Designing a minibinder against a DUF2384 domain from Tunicatimonas

The site on this DUF2384 domain-containing protein from Tunicatimonas posed a mixed chemical problem. Aromatic and aliphatic side chains, which favor burial, lay among acidic residues and loops with exposed backbone, which need water or a polar partner. An 86-residue minibinder had to accommodate both. Nothing here was measured: all structures and binding effects were computational predictions.

Target sequence: MNKTALPFDTGPLSYLKNVLALSATDRKQVQSTLDLIPLSKTGLPIKALKHLQKKLQISNREMSELVGMSESTLQRRYRSNQRLSELESQTVLQLAELWSQGMAIFQEEADLRTWLRSEVTALGDQQPLALLATPLGRFHVQEVLLRLEWGIFS

Starting binder: SVLGELLEYLKGDPILRYLLRMFLAYDNSLLKEFREIVENAKSREEAEREIKRALKEVSEKKMKKKIDEKDLDKLVKAIAEFFASR

In silico complex, binder last:
Amino acid sequence: MNKTALPFDTGPLSYLKNVLALSATDRKQVQSTLDLIPLSKTGLPIKALKHLQKKLQISNREMSELVGMSESTLQRRYRSNQRLSELESQTVLQLAELWSQGMAIFQEEADLRTWLRSEVTALGDQQPLALLATPLGRFHVQEVLLRLEWGIFS
Amino acid sequence: SVLGELLEYLKGDPILRYLLRMFLAYDNSLLKEFREIVENAKSREEAEREIKRALKEVSEKKMKKKIDEKDLDKLVKAIAEFFASR
Repeated sequence: MNKTALPFDTGPLSYLKNVLALSATDRKQVQSTLDLIPLSKTGLPIKALKHLQKKLQISNREMSELVGMSESTLQRRYRSNQRLSELESQTVLQLAELWSQGMAIFQEEADLRTWLRSEVTALGDQQPLALLATPLGRFHVQEVLLRLEWGIFS
Repeated sequence: SVLGELLEYLKGDPILRYLLRMFLAYDNSLLKEFREIVENAKSREEAEREIKRALKEVSEKKMKKKIDEKDLDKLVKAIAEFFASR
């Protein structure tokens, strides 16, 4: 079997580190997905949320739905220098992990963005983006991406 | 799994592996369809035409993306060969 097809190494984490605009210190400390747990407890800087929104190319309304804030709260957070709460950071990290998994499949950001807004048969013809607002929806979208990455369709 | 075996079959061509995953990201039922096409086809050429039609429907209606015709033809031939041998 060709082991170079799906190796676990630091390469897959680069998409996650980039989408969150992690500092040089944080990028150095994150060597596996388990290293995200301490990062969520400290709280992500607000710029991680803003950069994720920029990468997704979604409106403030759409982003507010994904992270469970009102649009006015989101705009206030973008003006503040306060770090995200632990719960908010966990949501953002899950979305960033999903972005990383999607980038491993699509390899171009534009293609991943198009897929997120497309009706997907494995999701009952729903748009992945519409499912990202809840933990259960995020789990199902990630499951589709993981099955594609590891070749688990029968 | 069928997908895992097909991806291994394509191990020498990262472009084809990438394209296969992209198509399946939109429509995972394609794998079952490919097997049925190859099982029912009267010739390899018929199987390839039907596989190509199914892929083009996804690319045109869902992806909204033009796929390089040479890459598409290579992928079609590889899928037909894979299911014919298995």

In the starting model, the binder's second helix lay against target I105, F106 and W115, while its N-terminus met the target's tail at G151 and F153. Each mutant was compared with the reference, the best design up to that point. Below, replacements always belong to the binder, and target residues are marked as such.

Mutant 1. P14S+M22K+K70E was predicted to be highly advantageous and became the reference. In helix 2, K22 kept methionine's packing against target F106 and added a salt bridge to target D111. Lysine suits such a border, having a hydrocarbon stem and a charged tip. Binder K65 also gained a salt bridge, to target E108. Positions 14 and 70 had no lasting target contact before or after, but indirect effects could not be excluded.

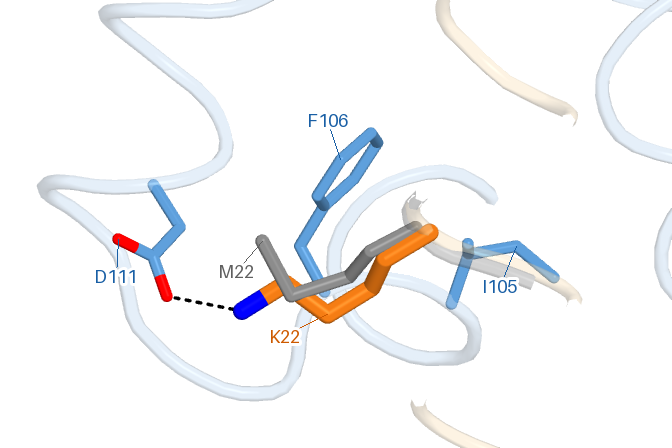
M22K near target I105, F106 and D111, with the old side chain gray, the new one orange and target residues blue. The close-ups each come from a single predicted structure, whose polar contacts are dashed; some don't hold up in repeat predictions, and the text doesn't count them.

Mutant 2. R21L+N28D was computed to be favorable, and both replacements were carried forward. R21 had rested on target I105 and E149 and hydrogen-bonded to nearby backbone. Leucine gave up those bonds and settled among target I105, L148 and I152, a nonpolar patch that plausibly suited it better. In helix 3, D28 kept contact with target A122 but left F153. The binder also shifted, loosening its N-terminal contacts while K62 reached target D125.

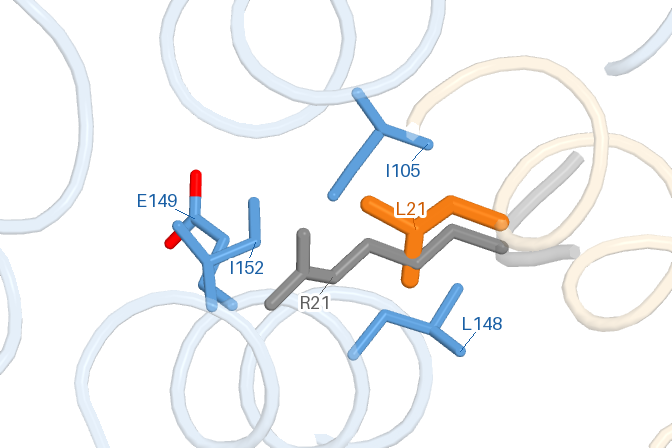
R21L beside target I105, L148, E149 and I152.

Mutant 3. L21I+K22V+D28L was predicted to be severely damaging and was discarded. I21 no longer reached target L148, V22 kept target F106 but could not pair with D111, and L28 moved from target A122 to R147 and L148. Isoleucine and valine branch close to the backbone and favor helices less than the residues they replaced, which may have added to the cost.

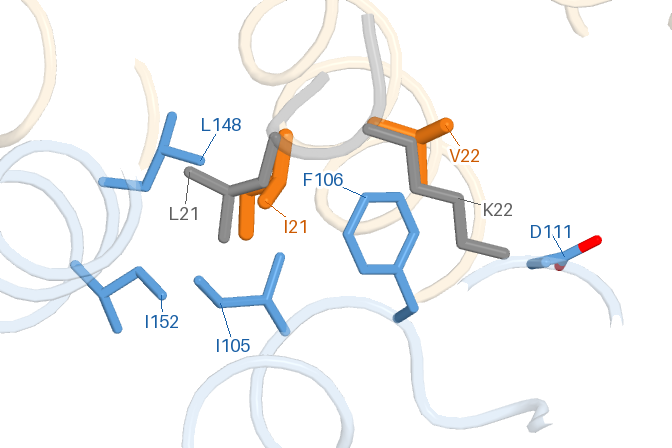
L21I and K22V with target I105, F106, D111, L148 and I152.

Mutant 4. For K22M+Y26F, the computed effect was strongly unfavorable. Restoring methionine removed the salt bridge to target D111. At the end of helix 2, F26 retained tyrosine's contacts with target W115 and S118 and added F106 and T114, but lost a backbone-mediated hydrogen bond to T121. Binder L21 also slipped off target I105 and L148. The extra nonpolar contact around position 26 apparently did not compensate.

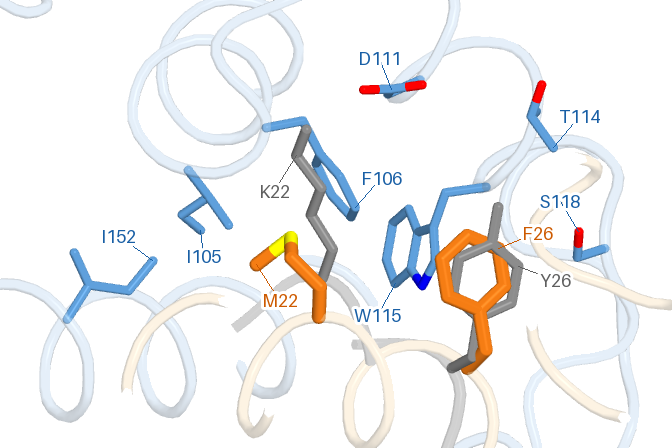
Y26F and K22M near target F106, D111, T114, W115 and S118.

Mutant 5. L21M+D28A+K65R was also predicted to be very damaging. M21 touched the same target residues as leucine, whereas A28 lost target A122. In a binder loop, R65 kept the salt bridge to target D111 but not lysine's packing against it. These modest contact changes did not readily explain so large a loss.

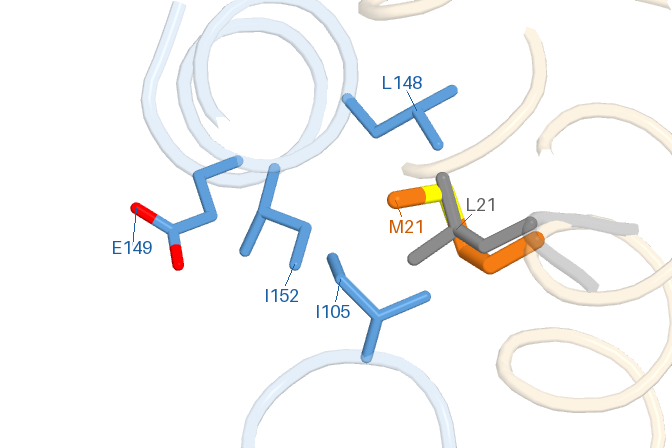
L21M among target I105, L148, E149 and I152.

Mutant 6. L10I+R17Q+Y18R+L24I was predicted to be advantageous and became the new reference. In helix 2, Y18 had leaned on target Q107; the long, flexible R18 kept that contact, reached target F8 and hydrogen-bonded to the backbone of A104. I24 packed against target L148 and F153, where leucine had only grazed L148. Neither I10 nor Q17 held a steady contact. The binder shifted, and its N-terminus formed hydrogen bonds with the target's tail. K22 lost its salt bridge, so that pairing was apparently dispensable in this arrangement. No single replacement could be credited.

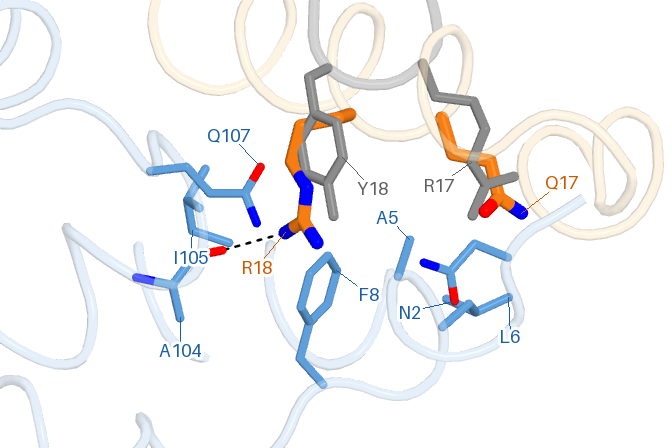
Y18R and R17Q near target L6, F8, A104, I105 and Q107.

Mutant 7. The combination K11Y+D13N+L31F was computed to be unfavorable. Loop positions 11 and 13 stayed clear of the target. In helix 3, L31 had packed against target F153 and S154, but phenylalanine only brushed F153, suggesting that the rigid ring fitted less well. Binder V2 and A25 also lost packing.

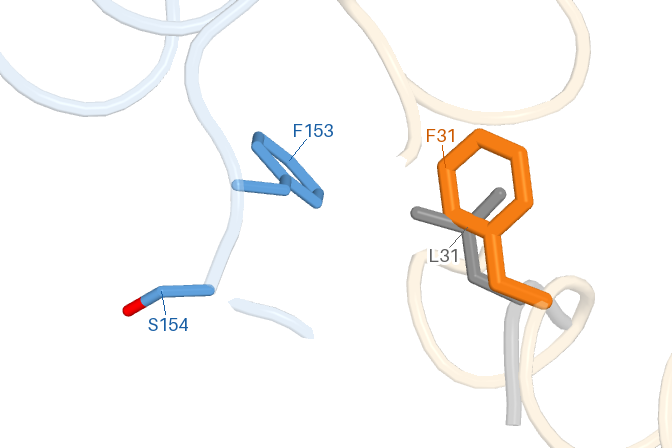
L31F beside target F153 and S154.

Mutant 8. V2L+G4S+L7W+Y26N was predicted to be highly damaging. In helix 1, S4 and W7 gained contact with target I152, but L2 lost valine's hold on target F153 and S154, and binder L3 left F153 as the pose moved. N26 formed hydrogen bonds with target S118, E119 and T121 but no longer packed on W115. New polar bonds must repay the cost of displacing water, and here they may have been a poor trade for an aromatic ring.

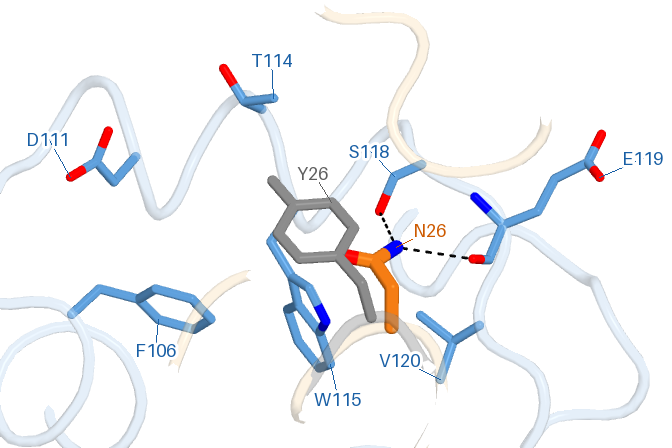
Y26N near target W115, S118, E119 and V120.

Mutant 9. L3T+G4Y+G12Y+D28F gave a strongly unfavorable computed result. T3 lost leucine's contacts with target G151 and F153, and Y4 exchanged glycine's backbone hydrogen bond to target G151 for packing on S154. Position 12 remained out of contact. D28, which by now hydrogen-bonded to target T121, gave way to a ring lying against target V144, R147 and L148. Like leucine in mutant 3, this larger nonpolar residue turned toward another surface.

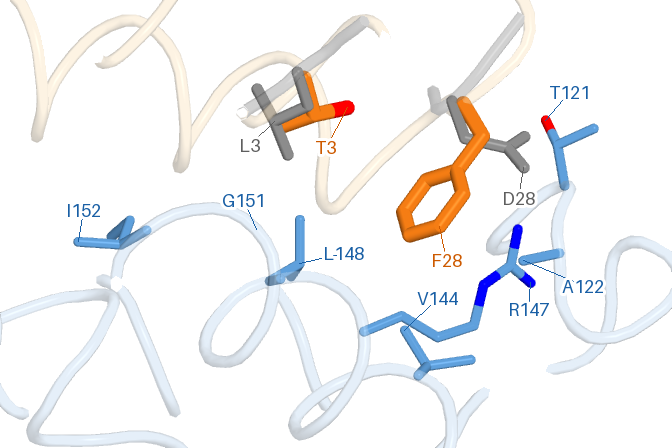
D28F and L3T with target T121, A122, V144, R147, L148 and G151.

Mutant 10. S1Y+E8R+S14N+K62S was predicted to be damaging. Y1 kept a hydrogen bond to target G151 and added one to R147, but left I152 and F153. R8 newly engaged target S154, and N14 stayed out of contact. In helix 4, the short S62 lost lysine's hydrogen bond to the backbone of target E119. The binder shifted and V2 came off the tail, so the added contacts seemed to displace existing ones.

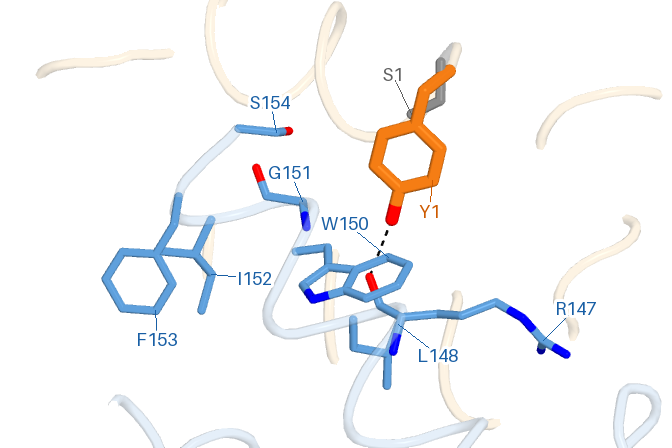
S1Y beside target R147, G151, I152 and F153.

Mutant 11. With D13L+S29R, the prediction was severely damaging, and no reliable bound arrangement emerged. D13 had been away from the target, and S29 in helix 3 had only grazed target T121. Arginine might have crowded that loop, or losing aspartate might have disturbed the start of binder helix 2, but the contacts could not settle this.

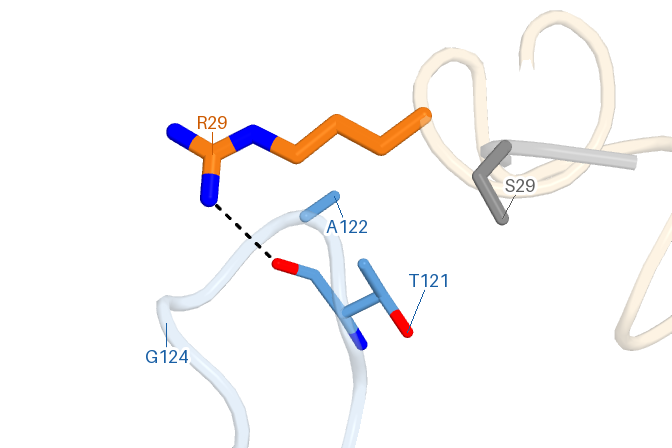
S29R near target T121, A122 and G124.

Mutant 12. L3P+I24F was computed to be unfavorable. Proline lacks a backbone NH, and P3 lost both leucine's backbone hydrogen bond to target F153 and its packing. Binder S1 and V2 lost hydrogen bonds to the tail too. F24 left target F153 and scarcely met L148; as at position 31, a bigger side chain made less contact.

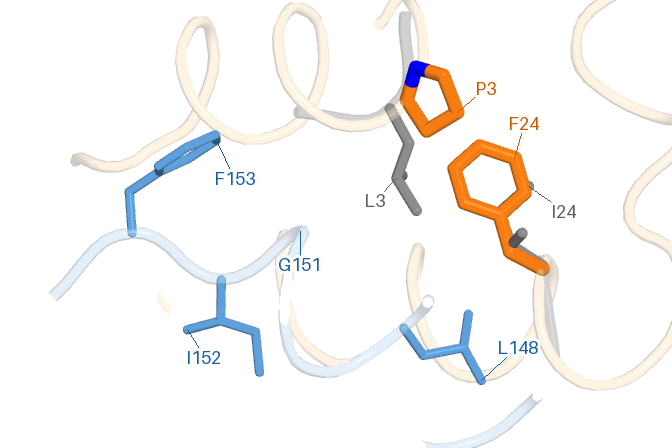
L3P and I24F with target L148, G151, I152 and F153.

Mutant 13. R18I+Y26M was predicted to do substantial damage. The shorter I18 kept target Q107 but lost F8 and the hydrogen bond to A104. M26 still packed on target W115 and S118, without tyrosine's hydrogen bond to the W115 backbone. Binder D28 also let go of target T121. K22 regained its salt bridge, which evidently did not offset these losses.

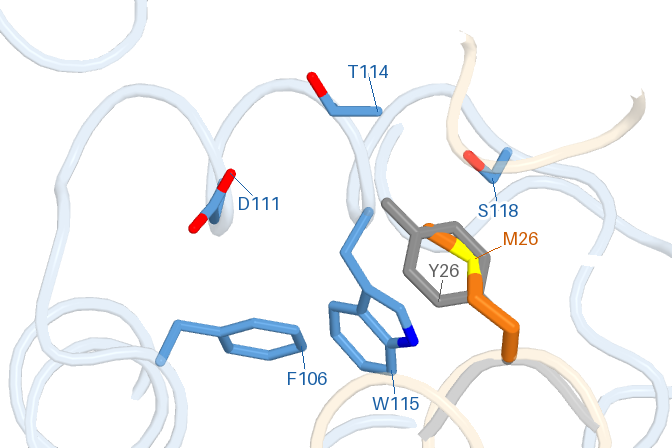
Y26M near target F106, T114, W115 and S118.

Mutant 14. R18Y+A25V+D27S was computed to be very unfavorable, leaving no trustworthy model of the complex. In the reference, A25 of helix 2 nestled among target F106, W115 and L148, and D27 in the next loop hydrogen-bonded to target T121. Tyrosine had been accommodated at position 18 in earlier designs, so crowding by valine or loss of the aspartate seemed likelier causes, though neither was tested alone.

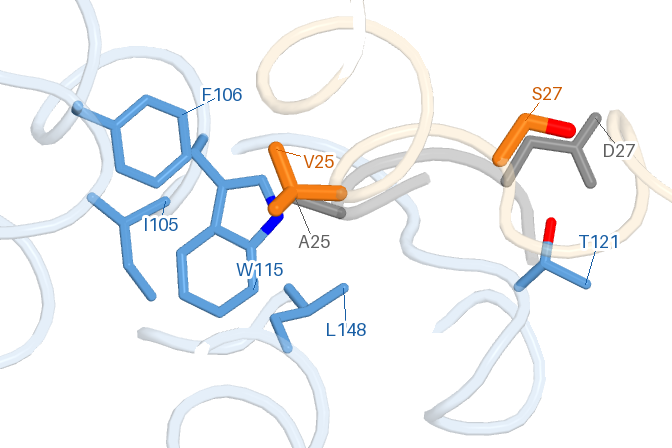
A25V and D27S with target I105, F106, W115, T121 and L148.

Mutant 15. R18F+L21W+A25Y+L31G was likewise predicted to be highly damaging, with no dependable binding position. It put three large rings on the contact face of helix 2, including the snug sites at 21 and 25, and removed the side chain that had met target F153 and S154. Overpacking was a reasonable, unconfirmed explanation.

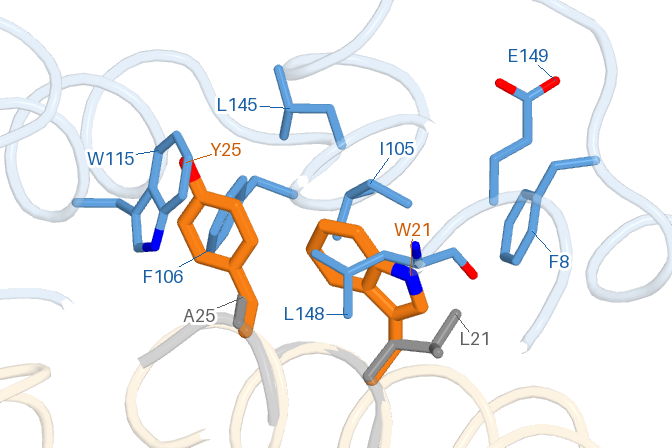
A25Y and L21W, laid onto the reference pose, near target F8, I105, F106, W115 and L148.

Mutant 16. V2L+G4K+S14E+K62N was computed to be unfavorable. L2 again lost the target's tail, K4 gave up the backbone hydrogen bond to target G151, and E14 made no steady contact. N62, like serine earlier, lost the hydrogen bond to target E119, probably for lack of reach.

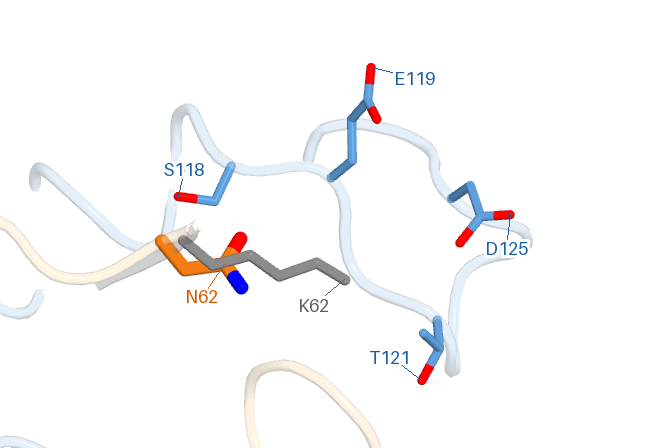
K62N near target S118, E119, T121 and D125.

The best design overall was mutant 6, which carried the replacements of mutants 1, 2 and 6. It was computed to be far more favorable than the start, with a confidently modelled interface.

Final binder: SVLGELLEYIKGDSILQRLLLKFIAYDDSLLKEFREIVENAKSREEAEREIKRALKEVSEKKMKKKIDEEDLDKLVKAIAEFFASR

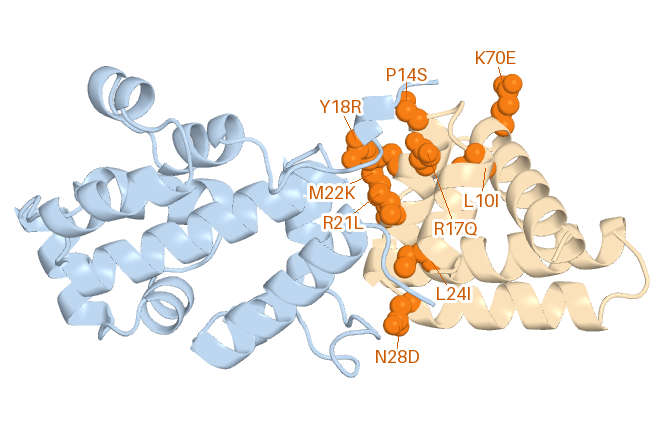
The final complex, with the target pale blue, the binder pale orange and side chains that differ from the start as orange spheres.

The predictions favored a compact nonpolar center on binder helix 2: leucine at 21, isoleucine at 24 and a small alanine at 25, together covering target I105, F106, W115, L148 and F153. Around it they favored side chains that combined packing with polar bonding: R18 at target F8 and A104, Y26 at W115, and D27 and D28 at T121. Long lysines served at 22, 62 and 65, meeting target F106, the E119 backbone and the E108/D111 pair respectively. The target's tail was best held by the binder's S1, V2, L3 and G4, through backbone hydrogen bonds and packing, with support from L31. Since replacements always came in groups, these preferences remained inferences. The predictions argued against bulky rings at 21, 24, 25 or 31, loss of the tyrosine at 26, nonpolar residues at 28, shorter side chains at 62, and changes that pulled the binder's N-terminus off the target's tail.